# A nanobody against a DUF6968 domain-containing protein

The target was a DUF6968 domain-containing protein from Gammaproteobacteria.

Target sequence: MKRAIVKARFDAISIEGEQLTVKIAIRAPEPDPKSAGGDWRCKVKLDGLGNKTFIYGVDALQALSLALKFVESELRAFTDAGWHFYLPGCPDHPVDMAACYFPQL

Starting nanobody, numbered sequentially rather than by an antibody scheme: QVQLVESGGGLVQAGGSLRLSCAASGSLGNVLNMGWYRQAPGKQRELVATINSEGSKLYADSVKGRFTISRDNAKNTVYLQMNSLKPEDTAVYYCRHQGQERFFLVDYWGQGTQVTVSS

Structure prediction before any mutation:
């Protein structure tokens, strides 16, 4: 039984008015059972975007760090495609995902 | 090292179709996303379409309904079918591969293929 250490939910609305619920789940980093080198992995699920994958690292910290960078990259692809994010059920409260969650400083 | 090689660009009349292909040379690790971007002269590079490892697709609004992205995992190849082409689709089209090699997120780009749509 594996539990996410991060869960988040947003509404995404396209320029044309299409609407999706985006759910983000990140599981705790774990040793990769198939790694000969003792690698770690971090499962990322991005419901609404369709991605479910493991992100790998040399240790738990790196696996988690790279998983977060992957989430950022996926959200940026959505905004580059013209989608805007909002708090759930709050279409008058836009969220700038990059500024709020992945600041560059 | 991975090289991405685009093909299928060229000159076409408005309303016509082209099919772009992008093949990866070399070994790909954990493939996360593949996609197409374009850049017209004097403009910033913009997303056209992406397809992830599970087959989910994302399109720019300007191409929805006209362009279709697909992939062939056995060949490590991504395609862009472009129908109902307009002069505003004229650009250099770049293939992109986002993945993970061992402990690095990788972000490879092709050299680009020119698409020119005449009126």
């Amino acid at each position: 039984m594996k539990r996410a250490i991060v869960k988040a939910r947003f509404d995404a609305i396209s320029i044309e008015g299409e609407q999706l619920t985006v759910k983000i789940a990140i599981r705790a980093p774990e040793p990769d059972p198939k790694s000969a080198g003792g690698d770690w992995r971090c499962k990322v699920k991005l419901d609404g975007l369709g991605n479910k994958t493991f992100i790998y690292g040399v240790d738990a910290l790196q696996a988690l760090s790279l998983a977060l960078k992957f989430v950022e990259s996926e959200l940026r692809a959505f905004t580059d495609a013209g989608w805007h994010f909002y708090l759930p059920g709050c279409p008058d409260h836009p969220v700038d995902m990059a500024a709020c969650y992945f600041p560059q400083l | 090292q991975v090289q991405l090689v685009e093909s299928g660009g060229g000159l076409v009349q408005a309303g016509g179709s082209l099919r772009l292909s992008c093949a990866a040379s070399g070994s790909l690790g954990n493939v996360l996303n593949m996609g197409w971007y374009r850049q017209a002269p004097g403009k910033q590079r913009e997303l056209v379409a992406t397809i992830n490892s599970e087959g989910s697709k994302l399109y720019a609004d300007s191409v929805k309904g006209r362009f279709t992205i697909s992939r062939d995992n056995a060949k490590n190849t991504v395609y862009l079918q472009m129908n109902s082409l307009k002069p505003e689709d004229t650009a250099v089209y770049y293939c992109r591969h986002q993945g993970q090699e061992r402990f690095f997120l990788v972000d490879y780009w092709g050299q680009g293929t020119q698409v020119t749509v005449s009126s």

All structures and outcomes here were predicted, not measured, and real binding may differ.

## CDR2 positions 56 and 59

The first round changed the binder's serine 56 to alanine and tyrosine 59 to phenylalanine, and the pair was predicted to outperform the starting design. Serine had only grazed the target's Gly50, whereas alanine settled against it, plausibly because a methyl group fits well beside exposed glycine backbone. Position 59 went from no lasting contact to brushing the target's Ala81, and the framework gained contacts with the target's Ala77 and Ile15. Neither change could be credited alone, and both were carried forward in the reference, the best design so far.

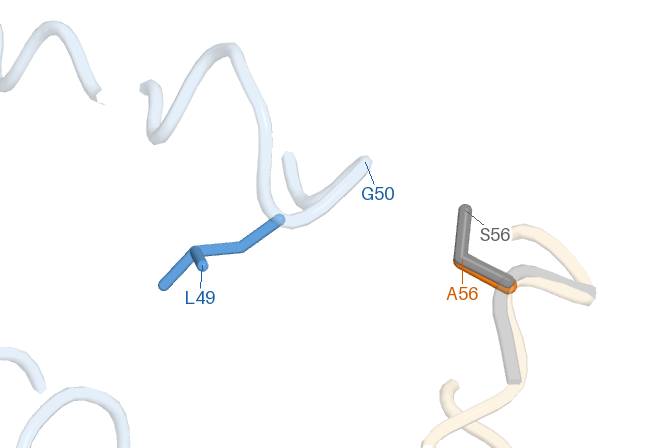
Serine 56 to alanine beside Leu49 and Gly50, with the old side chain gray, the new one orange and target residues blue. Dashes in these pictures mark polar contacts in a single prediction; a bond that most other predictions lack is treated as absent in the text.

Next came alanine 56 to proline with phenylalanine 59 to leucine, and this variant bound worse than the reference in the model. Neither new residue stayed in touch with the target, and the binder's nearby Asn52 and Leu58 let go of the target's Asn51 and Ala81. Proline may have constrained the loop unhelpfully, though leucine could share the blame.

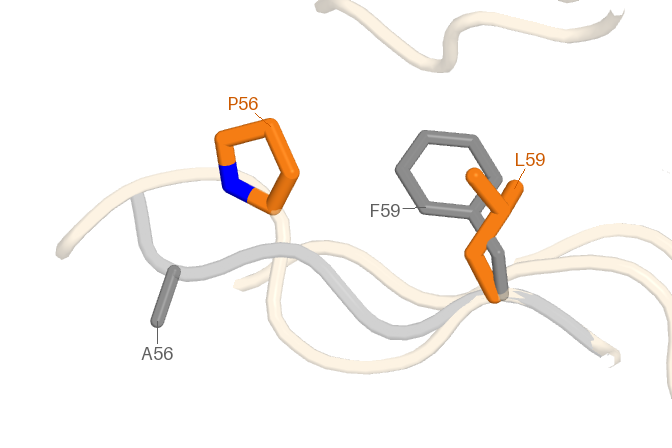
Alanine 56 to proline and phenylalanine 59 to leucine, with the old binder laid onto the new pose.

## CDR3 at the target's Tyr56

With glutamine 100 changed to isoleucine, predicted affinity fell sharply. Glutamine had rested against the target's Tyr56 and hydrogen-bonded to its backbone. An isoleucine side chain cannot make that bond, a likely cause, but the variant could not be placed reliably enough to check.

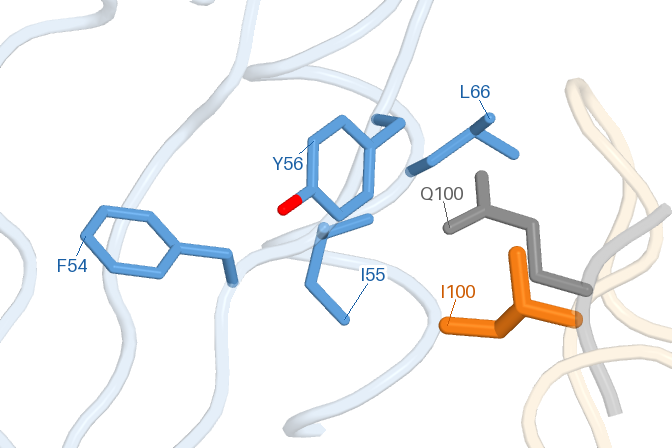
Glutamine 100 to isoleucine, with the target's Phe54, Ile55, Tyr56 and Leu66.

## CDR2 against the target helix

Changing leucine 58 to phenylalanine cost the binder a great deal of predicted affinity. Leucine had nestled among the target's Ala77, Phe78 and Ala81, a hydrophobic patch on a helix. The ring instead lay against the target's Gly50, and the whole binder shifted, breaking CDR1 contacts with the target's Ile55, Phe70 and Glu74. The patch apparently could not accommodate the ring in the original orientation.

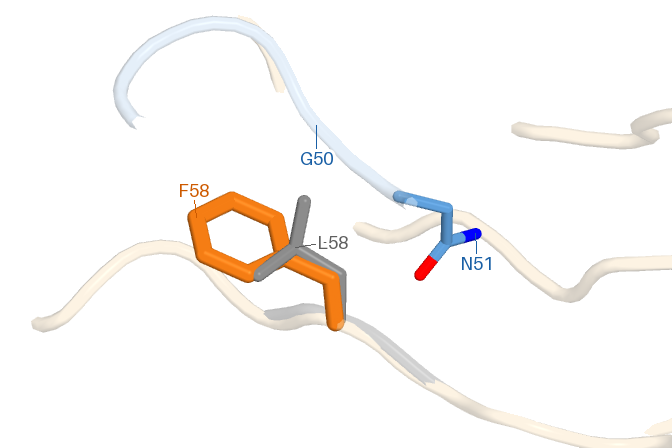
Leucine 58 to phenylalanine near the target's Gly50 and Asn51, with the old binder laid onto the new pose.

Asparagine 52 to tyrosine with leucine 58 to tryptophan was predicted to underperform the reference. Tyrosine moved the hydrogen bond from the backbone of the target's Gly50 to that of Leu49, while tryptophan kept only Phe78 of the helical patch. The binder shifted again, and its framework Leu47 left the helix, suggesting too much bulk on this face.

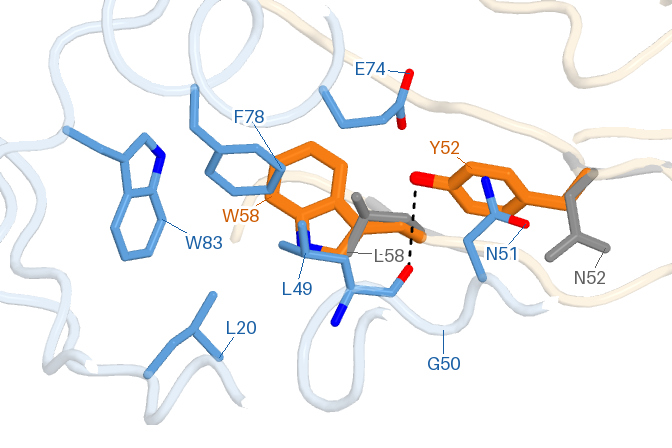
Asparagine 52 to tyrosine and leucine 58 to tryptophan near the target's Leu49, Gly50, Asn51 and Phe78, with the old binder laid onto the new pose.

As for glutamate 54 to glutamine with leucine 58 to phenylalanine, that variant was expected to bind far worse. Glutamate had only skimmed the target from Gly50 to Lys52, and no trustworthy arrangement emerged for the new complex. Phenylalanine had been very damaging alone, so it probably accounted for much of the loss.

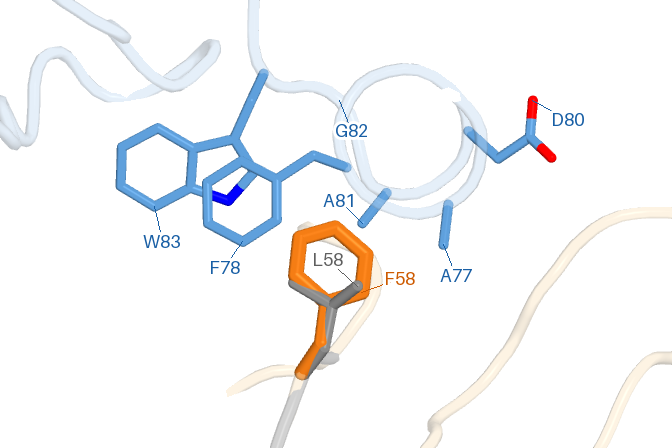
Leucine 58 to phenylalanine near the target's Ala77, Phe78 and Ala81, with the variant laid onto the earlier design's pose.

## CDR1 and CDR3 across strand and helix

When leucine 32 was changed to valine, computed affinity decreased. Leucine had bridged the target's strand residue Ile55 and helix residue Phe70; valine, presumably too short here, reached only Phe70. The binder moved, and its Leu47 and Leu58 lost contacts along the helix.

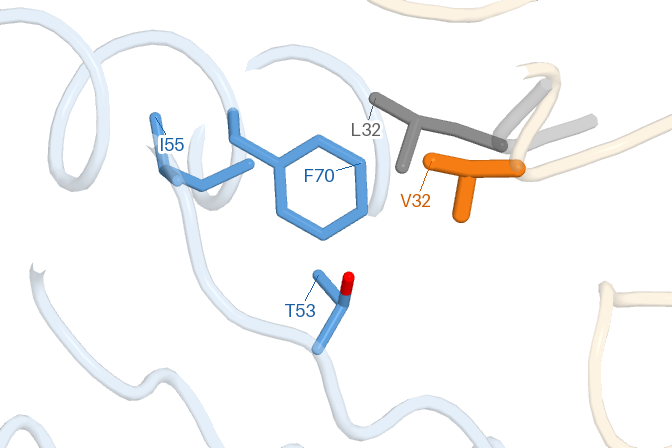
Leucine 32 to valine, with the target's Thr53, Ile55 and Phe70.

The variant combining glutamine 100 to tryptophan with arginine 102 to glutamate lost predicted affinity heavily, and its position on the target was uncertain. Arginine had formed a salt bridge with the target's Asp39, which glutamate would tend to repel, while tryptophan put a large ring where an amide had bonded to the target's Tyr56 backbone. Either could have been responsible.

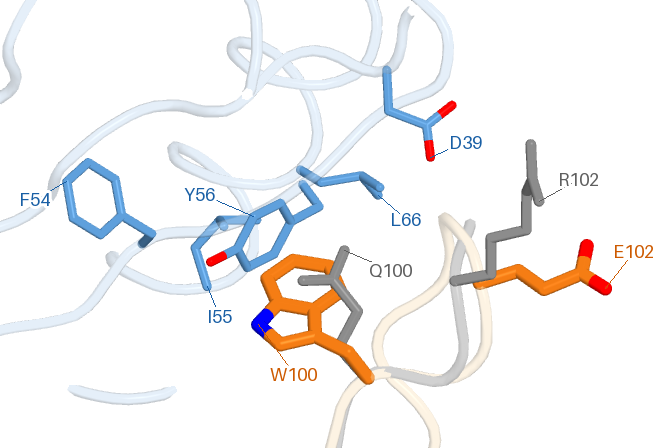
Glutamine 100 to tryptophan and arginine 102 to glutamate near the target's Asp39, Ile55 and Tyr56, with the variant laid onto the earlier design's pose.

Asparagine 33 to arginine with glutamine 100 to tyrosine fell short of the reference in the prediction. Locally both looked reasonable: arginine turned a hydrogen bond with the target's Glu74 into a salt bridge, and tyrosine kept the bond to the target's Tyr56 backbone while also touching Ile55. The cost may have lain elsewhere, since the binder's Leu32 lost the target's Ile55 and its Asn52 lost the bond to the target's Gly50.

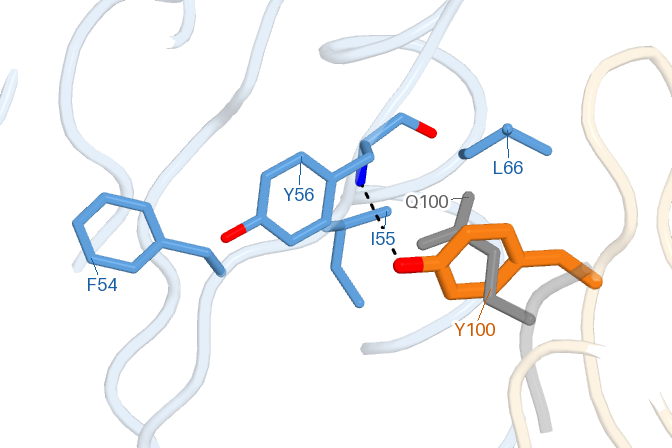
Glutamine 100 to tyrosine, with the target's Phe54, Ile55, Tyr56 and Leu66.

With phenylalanine 103 changed to leucine, the upshot was about the same modelled binding. The ring had covered the target's Asp39, Gly57 and Val58; leucine kept Val58, and its backbone hydrogen-bonded to the target's Gln62. An aromatic residue therefore seemed dispensable here, but with no clear gain the reference retained phenylalanine.

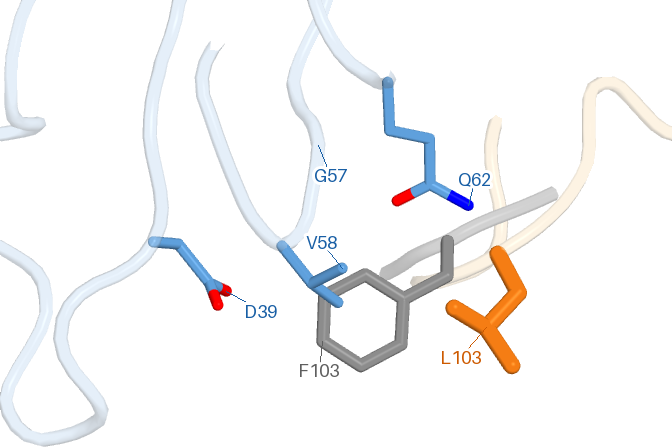
Phenylalanine 103 to leucine, with the target's Asp39, Gly57, Val58 and Gln62.

## CDR2 beside the target's Gly50

Predicted affinity dropped steeply when asparagine 52 was changed to glutamine. Asparagine had bonded to the backbone of the target's Gly50 while leaning on Asn51. Glutamine offers the same amide one carbon farther out, so reach probably mattered, although the modelled complex was too uncertain to show how.

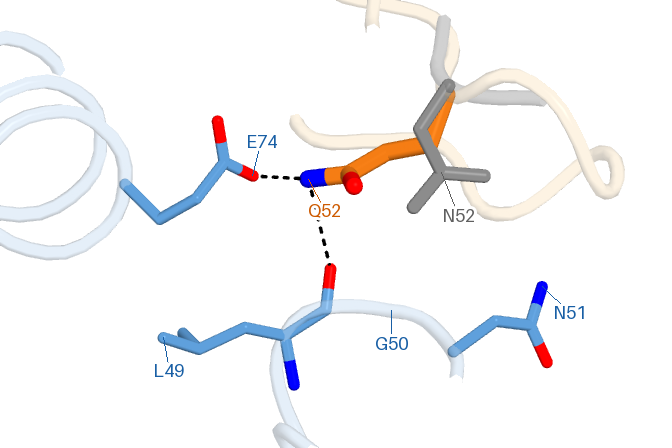
Asparagine 52 to glutamine, with the target's Leu49, Gly50, Asn51 and Glu74.

The asparagine 52 to leucine variant also lost predicted affinity, though less severely. Leucine found new neighbours in the target's Leu49, Glu74 and Phe78 but could not supply the hydrogen bond, and the binder's Ala56 came away from the target's Gly50. Hydrophobic contact seemed a poor substitute for a well-placed amide.

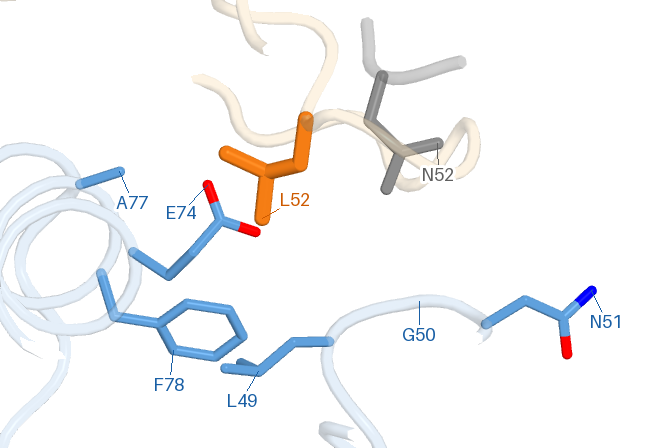
Asparagine 52 to leucine, with the target's Leu49, Gly50, Glu74 and Phe78.

## CDR1 and CDR2 along the target strand

Asparagine 30 to arginine was predicted to outperform the reference. Asparagine had scarcely reached the target's Thr53, Phe54 and Tyr56. Arginine hydrogen-bonded to Thr53 and the Phe54 backbone and lay against Tyr56, its length apparently closing the gap to the strand. This variant became the reference.

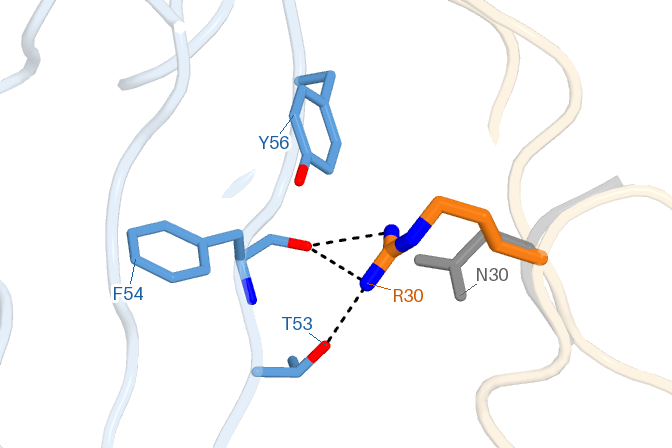
Asparagine 30 to arginine, with the target's Thr53, Phe54 and Tyr56.

The next round paired leucine 32 to valine with leucine 58 to isoleucine, and the model had it binding far worse. This time valine preserved leucine's contacts with the target's Thr53, Ile55 and Phe70, but isoleucine left the helical patch for the target's Asn51. The binder shifted and its Arg30 lost its hydrogen bonds. Branching next to the backbone may fit poorly at 58, although valine 32 had already hurt alone.

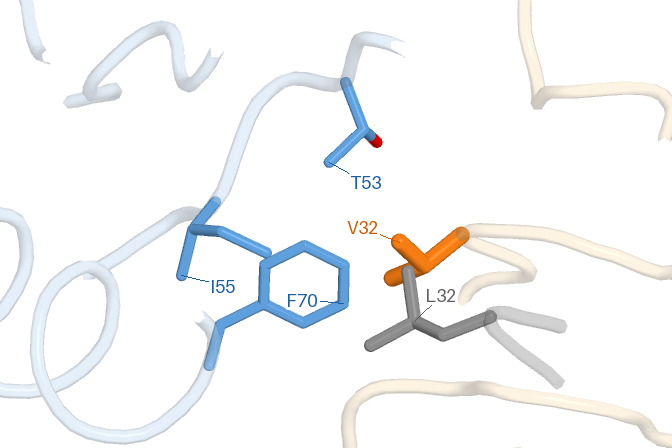
Leucine 32 to valine, with the target's Thr53, Ile55 and Phe70.

For leucine 32 to isoleucine with glutamate 54 to valine, computed affinity decreased greatly. Isoleucine held the target's Phe70 but lost Thr53 and Ile55, and valine gave up glutamate's faint contact with the strand. The binder's Asn52 also detached from the target's Gly50 and Asn51. A general loosening along the strand seemed the likely cause, though it could not be assigned to either change.

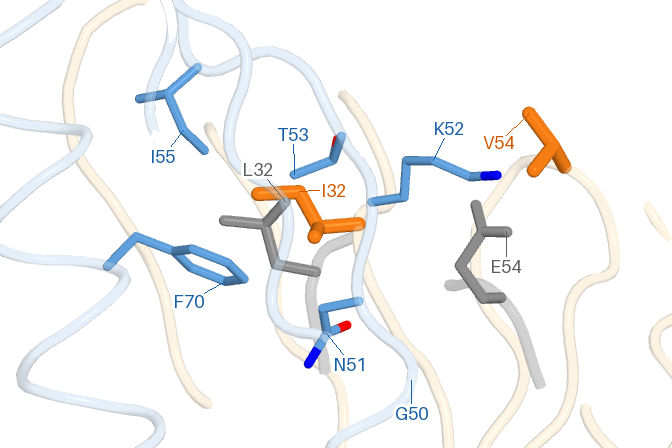
Leucine 32 to isoleucine and glutamate 54 to valine, with the target's Gly50 through Thr53, Ile55 and Phe70.

## CDR3 and CDR2 between helix and strand

With glutamine 98 changed to arginine, the binder lost predicted affinity. Glutamine had hydrogen-bonded to the target's Ser73; arginine engaged that serine more fully and added a salt bridge to the target's Glu74. However, the binder's Asn33 lost its own bond to Glu74, and its Leu58 lost the target's Ala77. Arginine may have displaced contacts worth more than those it made.

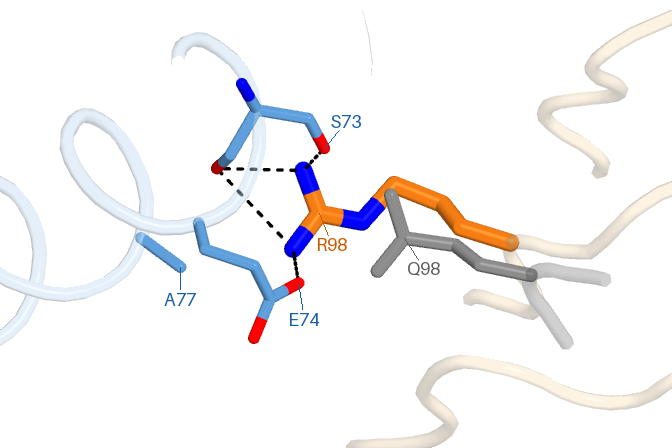
Glutamine 98 to arginine, with the target's Ser73, Glu74 and Ala77.

Glutamate 54 to asparagine with glutamine 100 to asparagine came out ahead of the reference in the prediction. Where glutamate had hardly touched the strand, the binder's Asn54 hydrogen-bonded to the backbone of the target's Lys52. Its Asn100 preserved the bond to the target's Tyr56 backbone and added contact with Ile55. Some contacts were traded away, including those of CDR1 with the target's Thr53. Short amides seemed to suit this strand, though the round did not separate their contributions, and both were carried forward.

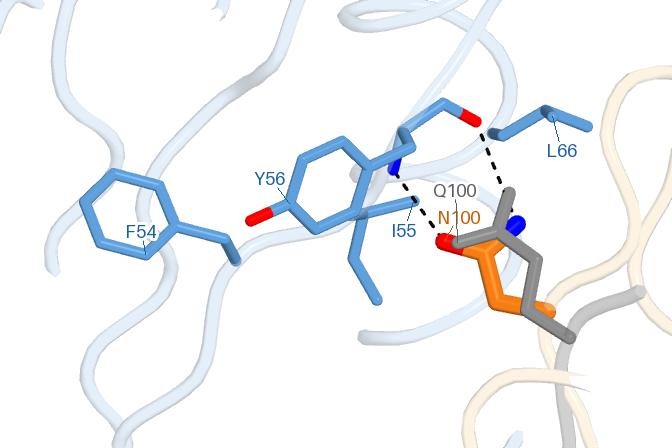
Glutamine 100 to asparagine, with the target's Phe54, Ile55, Tyr56 and Leu66.

Then came phenylalanine 59 to histidine with arginine 96 to alanine, a variant expected to bind far worse. The old residues had only brushed the target's Ala81 and Ser73, respectively, and the variant had no dependable placement. The contacts did not explain so large a loss.

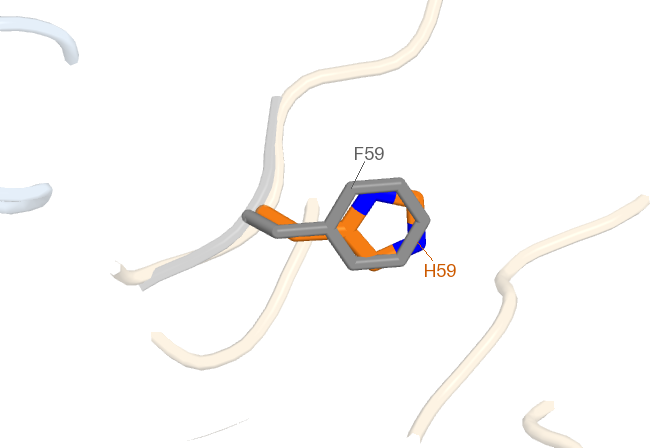
Phenylalanine 59 to histidine, with the variant laid onto the earlier design's pose.

## The whole interface

The best design carried asparagine 30 to arginine, glutamate 54 to asparagine, serine 56 to alanine, tyrosine 59 to phenylalanine and glutamine 100 to asparagine. It was predicted to bind far better than the starting nanobody, with moderate confidence in its interface.

Final sequence: QVQLVESGGGLVQAGGSLRLSCAASGSLGRVLNMGWYRQAPGKQRELVATINSNGAKLFADSVKGRFTISRDNAKNTVYLQMNSLKPEDTAVYYCRHQGNERFFLVDYWGQGTQVTVSS

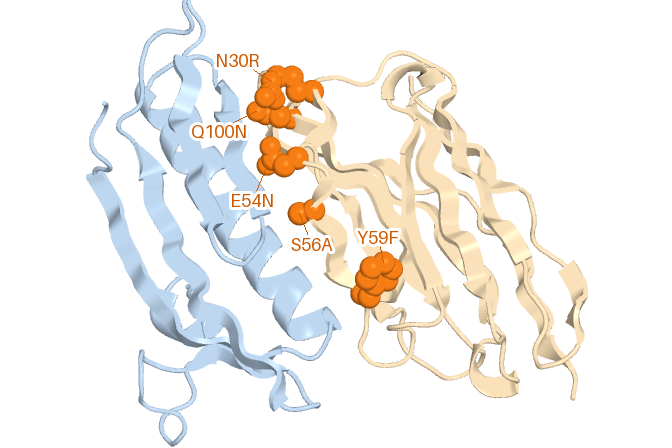
The final complex, with the target pale blue, the binder pale orange and side chains that differ from the start as orange spheres.

Along the target strand from Gly50 to Tyr56, the predictions favored polar side chains of the length needed to meet the backbone: asparagine at binder position 52 and, tested together, at 54 and 100. They also favored a long arginine at 30, which ended up resting on the target's Tyr56, and a small alanine at 56 paired with phenylalanine at 59.

On the hydrophobic surfaces they favored leucine, at binder position 32 between the target's Ile55 and Phe70, and at 58 against the target's Ala77, Phe78 and Ala81. The binder's Leu47 and Leu105 extended that cover but were never varied. Around these, the binder's Asn33 and Gln98 bonded to the target's Glu74 and Ser73, and its Arg102 paired with the target's Asp39. Binder position 103 accepted either phenylalanine or leucine.

The predictions disfavored aromatic or beta-branched residues at 58, beta-branched ones at 32, a longer or nonpolar side chain at 52, isoleucine at 100 and arginine at 98. Some of that evidence came from paired changes, as did all the evidence against proline at 56, charge reversal at 102, and histidine at 59 with alanine at 96. Extra local contacts generally did not pay when they came at the expense of the existing hold on strand and helix.